# Nanobody replacements against Cmr5

A tryptophan, set among acidic side chains and small alanines, marks a mostly helical site on the target, the bacterial CRISPR type III-B/RAMP module-associated protein Cmr5. Every structure and binding outcome here is computed by a predictive model, not measured.

Target sequence: MSPESRKAVARKAAIRRWTRVRFGAAGFGVLRLPGGEAIDAGLAALAGGEETIESLLVSLAAPRLKREGVPIPRELFPNANSRLYRLLGRTSGDMAHARYLAWLRQATSFADACASARLTRGKNA

Starting nanobody: QVQLVESGGGLVQAGGSLRLSCAASGFTIRYHVIYWYRQAPGKEREWVAAIVVSNGAAEYADSVKGRFTISRDNAKNTVYLQMNSLKPEDTAVYYCYVKSGGDYWGQGTQVTVSA

Backbone model:
Amino acid sequence: MSPESRKAVARKAAIRRWTRVRFGAAGFGVLRLPGGEAIDAGLAALAGGEETIESLLVSLAAPRLKREGVPIPRELFPNANSRLYRLLGRTSGDMAHARYLAWLRQATSFADACASARLTRGKNA
Amino acid sequence: QVQLVESGGGLVQAGGSLRLSCAASGFTIRYHVIYWYRQAPGKEREWVAAIVVSNGAAEYADSVKGRFTISRDNAKNTVYLQMNSLKPEDTAVYYCYVKSGGDYWGQGTQVTVSA
């Protein structure tokens, strides 16, 4: 099998993984996507209406996550940036800003991984 | 304070069954994803199963599909791993894990499957 054929098979497998991932099936963390457990946790908490670090993270990143094909629930937390910052301030004090940025990096890393997989799919089309 | 405590491990002959429990305290599992991992001596920790607790949706590693079943009991705040048709390769320390504002692991429970 040529190197090009192996790459095509790998890209198809990656696309199938993305199309199999759905809310309600614990998928992103088990696919070893960077930040995947945080996104799984956020989606699970949103389904129950629970305000957590992870559900606020998904709420604030929702526009980017939707662009990458993540099925985002309709009901999101408003003002998620400020809510997350306040939540971290209560628990982390002087470290709140650093922790906020670290959480944003998990969402960004996840979204970048999704975009990379879609770019590879686009080259195959 | 988030805590996870595994139990139910032990020594069993190949072909046997065990049921592991992961009891959670300090949070309600209902709106979380709970994962099971295992680690054999000298090997990297590997993912085994996961459950979206609210609706019971589950995923399994290929090596355990058809033999292991993950489930939950919201009233007891507990997740279970039913392990059937056990093989010596399943010998490991089994851990449960949750992402909830941080990464939380249980202490682990030893499963030993003799030939």
């Amino acid at each position: 099998m040529s190197p090009e054929s192996r790459k095509a098979v790998a890209r198809k497998a990656a696309i199938r993984r993305w199309t199999r991932v759905r809310f309600g099936a614990a998928g992103f963390g088990v696919l070893r996507l960077p930040g995947g457990e945080a996104i799984d946790a956020g989606l699970a908490a949103l389904a129950g209406g629970e305000e957590t670090i992870e559900s606020l993270l998904v709420s604030l990143a929702a526009p980017r996550l939707k662009r990458e094909g993540v099925p985002i629930p309709r009901e999101l937390f408003p003002n998620a940036n400020s809510r997350l910052y306040r939540l971290l301030g209560r628990t982390s004090g002087d470290m709140a800003h650093a922790r906020y940025l670290a959480w944003l990096r998990q969402a960004t890393s996840f979204a970048d991984a999704c975009a990379s997989a879609r770019l590879t799919r686009g080259k195959n089309a | 304070q988030v805590q996870l405590v595994e139990s139910g491990g032990g020594l069993v002959q190949a072909g046997g069954s065990l049921r592991l429990s992961c009891a959670a305290s300090g949070f309600t599992i209902r709106y979380h994803v709970i994962y099971w991992y295992r680690q054999a001596p000298g090997k990297e920790r590997e993912w085994v199963a996961a459950i979206v607790v609210s609706n019971g949706a589950a995923e399994y590693a290929d090596s355990v599909k058809g033999r292991f079943t993950i489930s939950r009991d919201n009233a007891k705040n507990t997740v279970y791993l039913q392990m059937n048709s056990l093989k010596p390769e399943d010998t490991a320390v089994y851990y449960c894990y949750v992402k909830s504002g941080g990464d939380y692991w249980g202490q682990g429970t030893q499963v030993t499957v003799s030939a």

Numbering runs sequentially along each chain and follows no antibody scheme. In the starting model, the binder's CDR3 lies against target W103, E37 and E54, while CDR1 spans target V30, D40 and E50. Binder V52 in CDR2 meets target A26, and framework W47 rests on target V30. Each candidate is made from, and compared with, the best design so far, called the incumbent.

## G102N

Binder G102, in CDR3, only grazes target E54 and W103. With asparagine here, predicted affinity is lower, and the starting design stays. N102 merely brushes target R99, and binder K99 loses its hydrogen bond to target Q106. The added side chain may shift the loop while offering little in return.

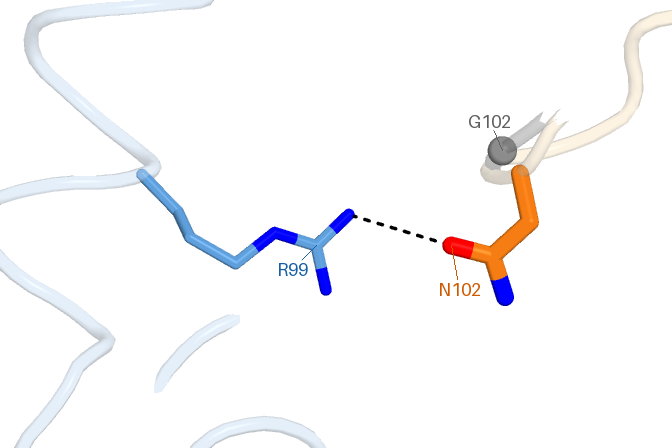
G102N near target R99, with the old residue in gray, the new side chain in orange and the target in blue. Here and below, any dashes link polar atoms that lie close in one sampled model; some don't hold up in repeat predictions, and the text doesn't count them.

## Y35V

Binder Y35, in CDR1, lies against target V30 and E37 and hydrogen-bonds to D40. The valine candidate is predicted to bind far worse and is dropped. The model cannot place it reliably. Valine is probably too short to fill the ring's space, and its side chain cannot hydrogen-bond.

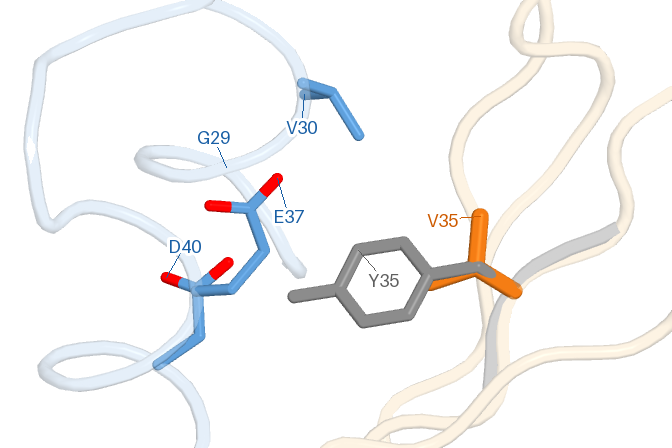
Y35V laid onto the incumbent's pose, with target G29, V30, E37 and D40.

## Y35L

Leucine now replaces the same tyrosine, which faces target V30, E37 and D40. This is predicted to diminish binding sharply, so Y35 stays. No dependable complex emerges, which suggests that extra aliphatic bulk cannot stand in for the ring and its hydroxyl.

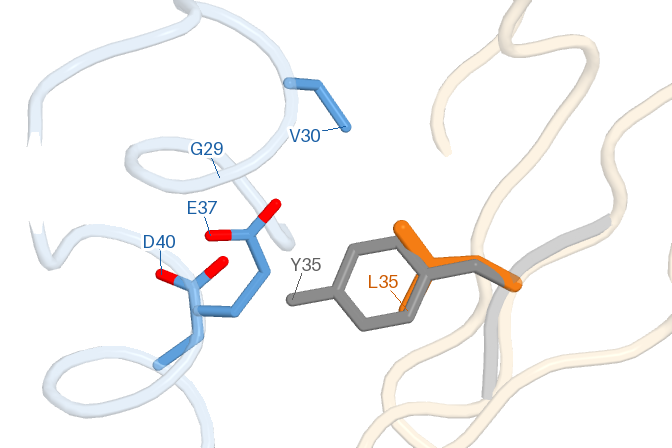
Y35L overlaid on the incumbent's pose, beside target V30, E37 and D40.

## K99H

Binder K99, in CDR3, contacts target E37, A38, A41 and W103 and hydrogen-bonds to Q106. The histidine candidate is a better predicted binder and becomes the incumbent. H99 keeps target E37, A38 and W103, leaves A41, and hydrogen-bonds to E54 instead of Q106. Its ring plausibly suits this setting by donating a hydrogen bond to an acid while resting against the tryptophan.

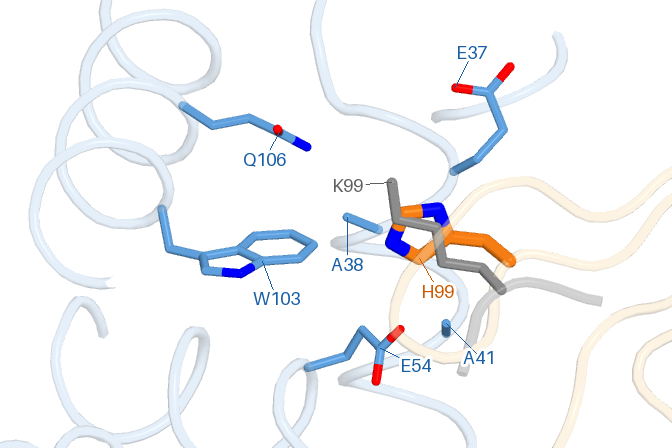
K99H among target E37, A38, A41, E54, W103 and Q106.

## Y31N

Binder Y31, in CDR1, leans on target G48 and E50. Predicted affinity is higher with asparagine, and N31 is carried forward alongside H99. The new residue hydrogen-bonds to target E50. A small polar donor likely suits that carboxylate better than a bulky ring does.

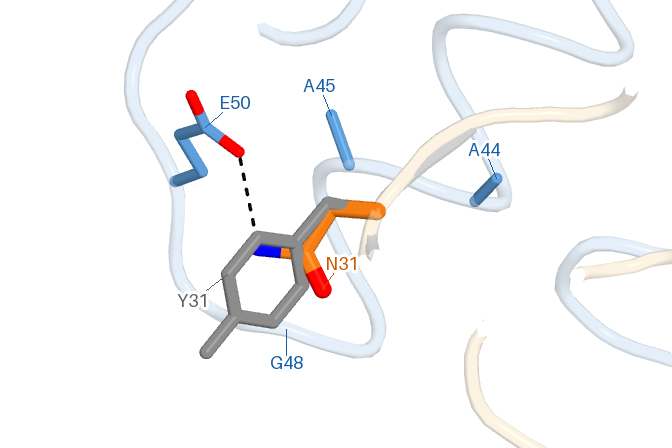
Y31N beside target A44, A45, G48 and E50.

## N31L

Leucine takes the place of binder N31, the hydrogen-bond partner of target E50. The candidate is predicted to bind worse and is set aside. L31 rests against target G48 and E50, much as tyrosine did. Since leucine is close to asparagine in size, the missing hydrogen bond is the likely cost.

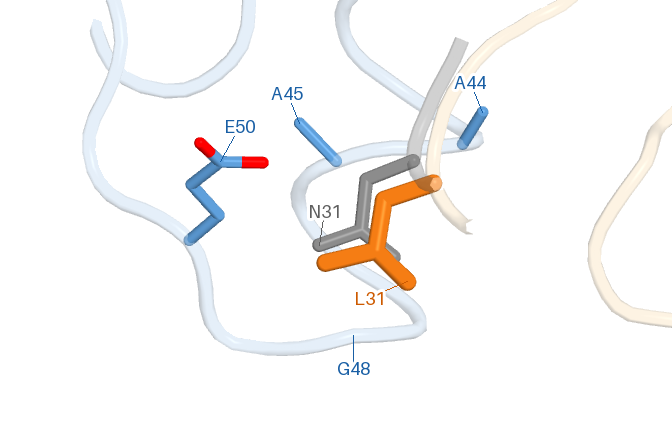
N31L with target A44, A45, G48 and E50.

## Y35F

In the incumbent, binder Y35 touches target E37 and hydrogen-bonds to D40. Phenylalanine removes only its hydroxyl. Predicted affinity is far lower, and tyrosine is retained. The model finds no trustworthy arrangement even with the ring intact, which points to the bond with target D40 as an anchor.

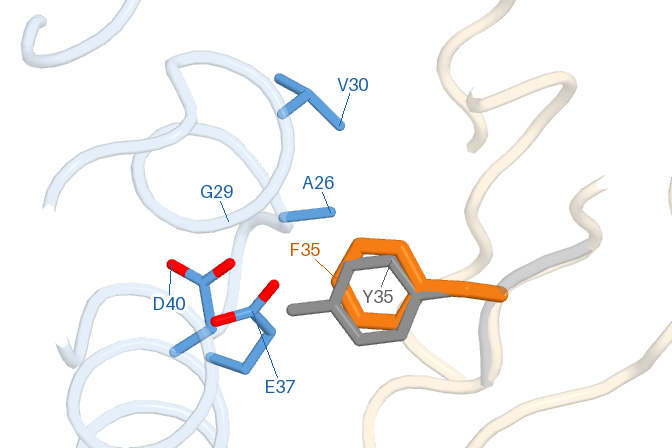
Y35F laid onto the incumbent's pose, with target A26, V30, E37 and D40.

## V52F, H99N and G101M

Binder V52 sits against target G24 and A25. Binder H99 contacts target E37, A38 and W103, and both it and the backbone of binder G101 hydrogen-bond to target E54. Replacing all three gives a much poorer predicted binder, and none of the replacements is kept. There is no reliable pose to inspect. Crowding by the larger side chains or loss of the histidine's packing could contribute, but the effects cannot be separated.

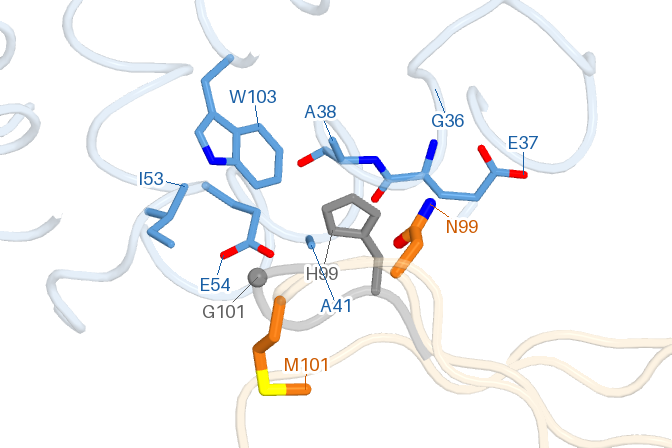
H99N and G101M overlaid on the incumbent's pose, near target E37, A38, E54 and W103.

## V53T, S54G and H99K

Binder V53 and S54, in CDR2, make no lasting contact with the target, while H99 lies by target W103 and bonds to E54. Together, the replacements are predicted to boost binding, and all three enter the incumbent.

K99 regains target A41 and the bond to Q106, while binder T53 and G54 still have no consistent partner. Elsewhere, binder Y35 picks up target V30, and the binder's G101 backbone gains a hydrogen bond to target R99. A change in CDR2 shape may let the nanobody settle differently, though this candidate cannot credit any single replacement.

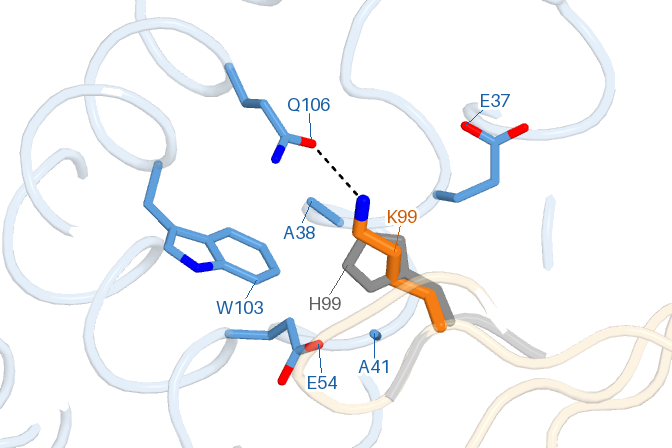
H99K among target E37, A38, A41, E54, W103 and Q106.

## N31D

Binder N31 hydrogen-bonds to target E50, and aspartate swaps its amide for a carboxylate. The candidate is predicted to bind much worse, so N31 remains. No convincing complex forms in the model. Aspartate probably both removes the donor and sets a negative charge beside the target's glutamate.

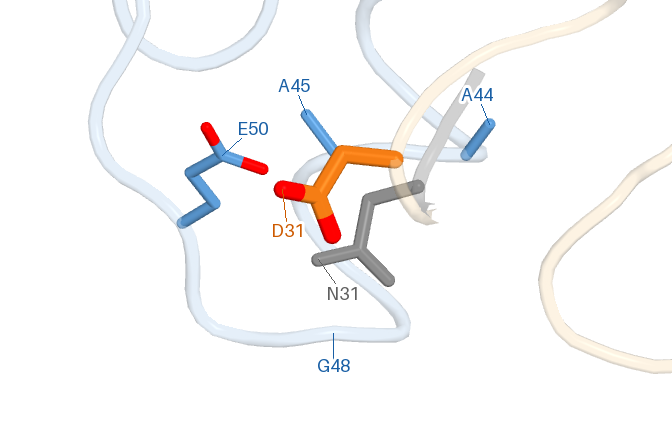
N31D laid onto the incumbent's pose, beside target A45, G48 and E50.

## G101L

Binder G101, in CDR3, hydrogen-bonds through its backbone to target E54 and R99. Leucine here is predicted to diminish binding greatly and is not adopted. The candidate's placement is uncertain. A side chain may block the backbone's close approach or disfavor a bend that glycine allows.

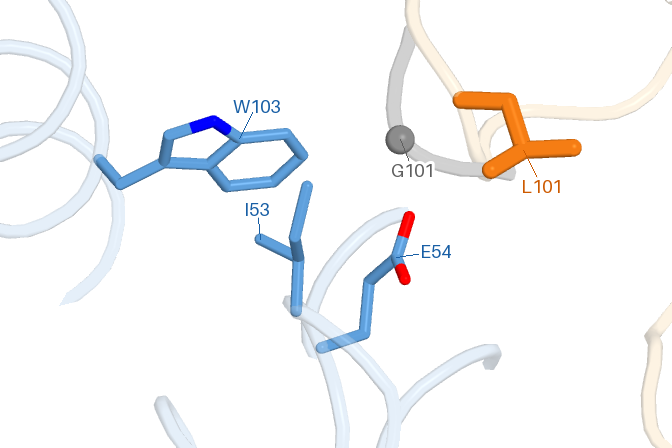
G101L overlaid on the incumbent's pose, with target I53, E54 and W103.

## N31Y, A50P and G101S

Binder N31 bonds to target E50, binder A50 in CDR2 skims target A26, and binder G101 bonds to target E54 and R99. With all three replaced, predicted affinity is much lower, and the incumbent stands. The model settles on no clear pose. Loss of the amide, backbone strain from proline and crowding by serine are all possible causes, and none is isolated here.

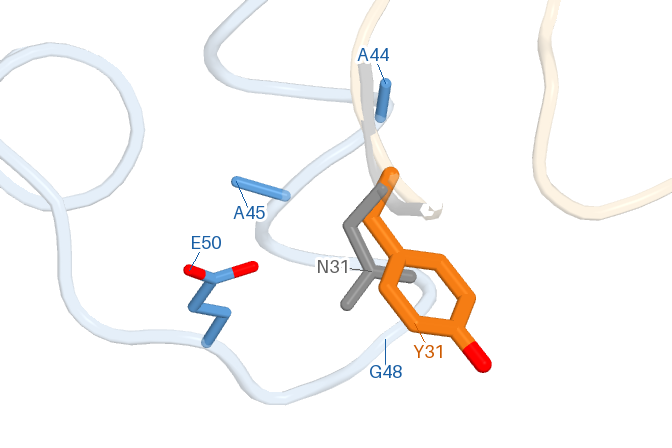
N31Y from this candidate, laid onto the incumbent's pose near target G48 and E50.

## Y35R, G101V and G102R

Binder Y35 now contacts target G29, V30 and E37 and bonds to D40. Binder G101 holds target E54 and R99, while its neighbor G102 lightly meets target E54 and W103. The triple replacement is a far poorer predicted binder and is discarded. It cannot be positioned with confidence. Positive charge might seem suited to an acidic site, but it apparently cannot make up for altering three positions that each look sensitive alone.

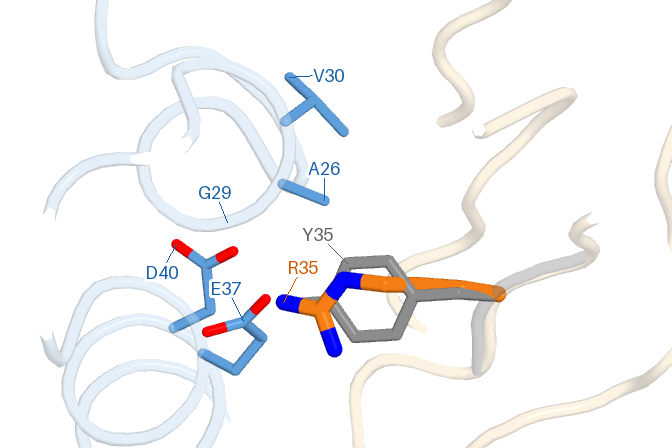
Y35R overlaid on the incumbent's pose, with target G29, V30, E37 and D40.

## N31Y

This candidate returns binder N31, bonded to target E50, to the starting tyrosine. It is predicted to bind worse, and asparagine stays. Y31 again lies against target G48 and E50 without the hydrogen bond to E50, supporting a preference for the amide in this background too.

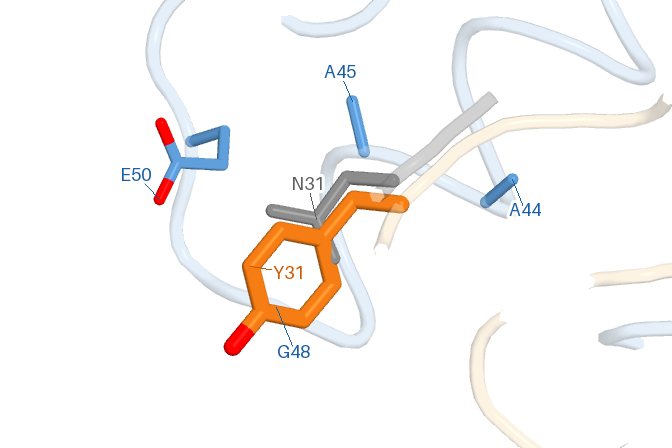
N31Y beside target A44, A45, G48 and E50.

## Y97V

Binder Y97, in CDR3, presses against target E37. Valine makes predicted affinity far lower, so Y97 is kept. The model offers no dependable placement. The ring likely covers the glutamate's carbon chain at a distance that valine cannot span, though it may also support the binder's own loop.

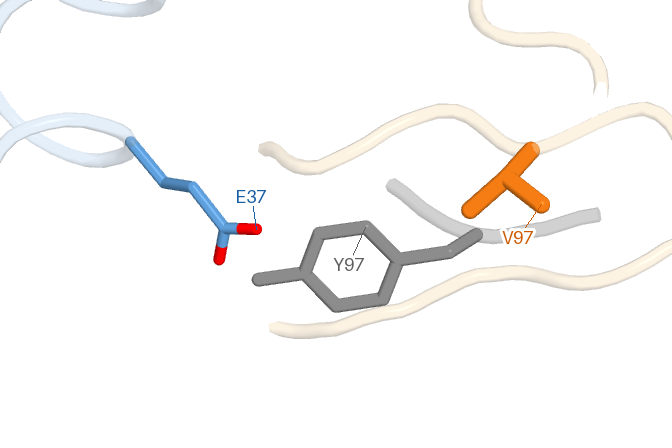
Y97V laid onto the incumbent's pose, next to target E37.

## K99H

Histidine again replaces binder K99, which contacts target E37, A38, A41 and W103 and bonds to Q106. Predicted affinity is essentially unchanged, and the incumbent keeps lysine. H99 bonds to target E54 as before, but binder G101 loses its backbone bond to target R99, perhaps offsetting any gain. Histidine's earlier advantage therefore seems to depend on context. The tie also suggests that V53T, S54G or both drove the gain seen when they arrived with H99K, although neither has a direct contact that explains it.

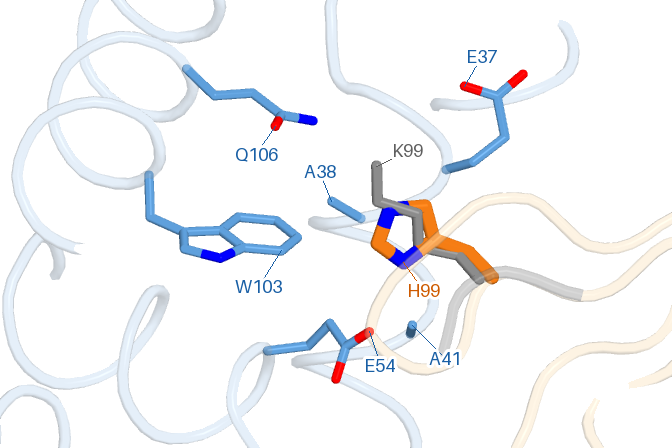
K99H with target E37, A38, A41, E54, W103 and Q106.

## The resulting design and what the site favors

The best design carries Y31N, V53T and S54G. It is predicted to bind far better than the starting nanobody, and its interface is modelled with confidence.

Final nanobody: QVQLVESGGGLVQAGGSLRLSCAASGFTIRNHVIYWYRQAPGKEREWVAAIVTGNGAAEYADSVKGRFTISRDNAKNTVYLQMNSLKPEDTAVYYCYVKSGGDYWGQGTQVTVSA

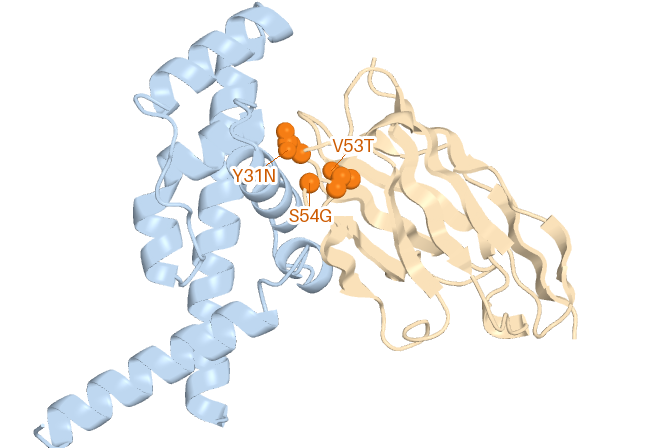
The whole final complex, with the target in pale blue, the binder in pale orange and the side chains that differ from the start as orange spheres.

The predictions favor a binder that meets this target's acidic residues with well-placed hydrogen-bond donors. Binder position 35 calls for tyrosine, hydroxyl included, toward target D40, and position 31 does best with a small neutral amide toward target E50. Binder Y97 supplies a large ring against target E37. Position 99 accepts lysine or histidine, each combining a hydrogen bond with packing against target W103. Glycines are favored at binder 101, whose backbone reaches target E54 and R99, and at 102. The binder's T53 and G54 appear to help indirectly as a pair, while V33, W47 and V52 add packing that is not tested individually.

The predictions disfavor removing the hydroxyl at binder 35, shrinking 97, placing an acid or a hydrophobic side chain at 31, and adding side chains to the CDR3 glycines.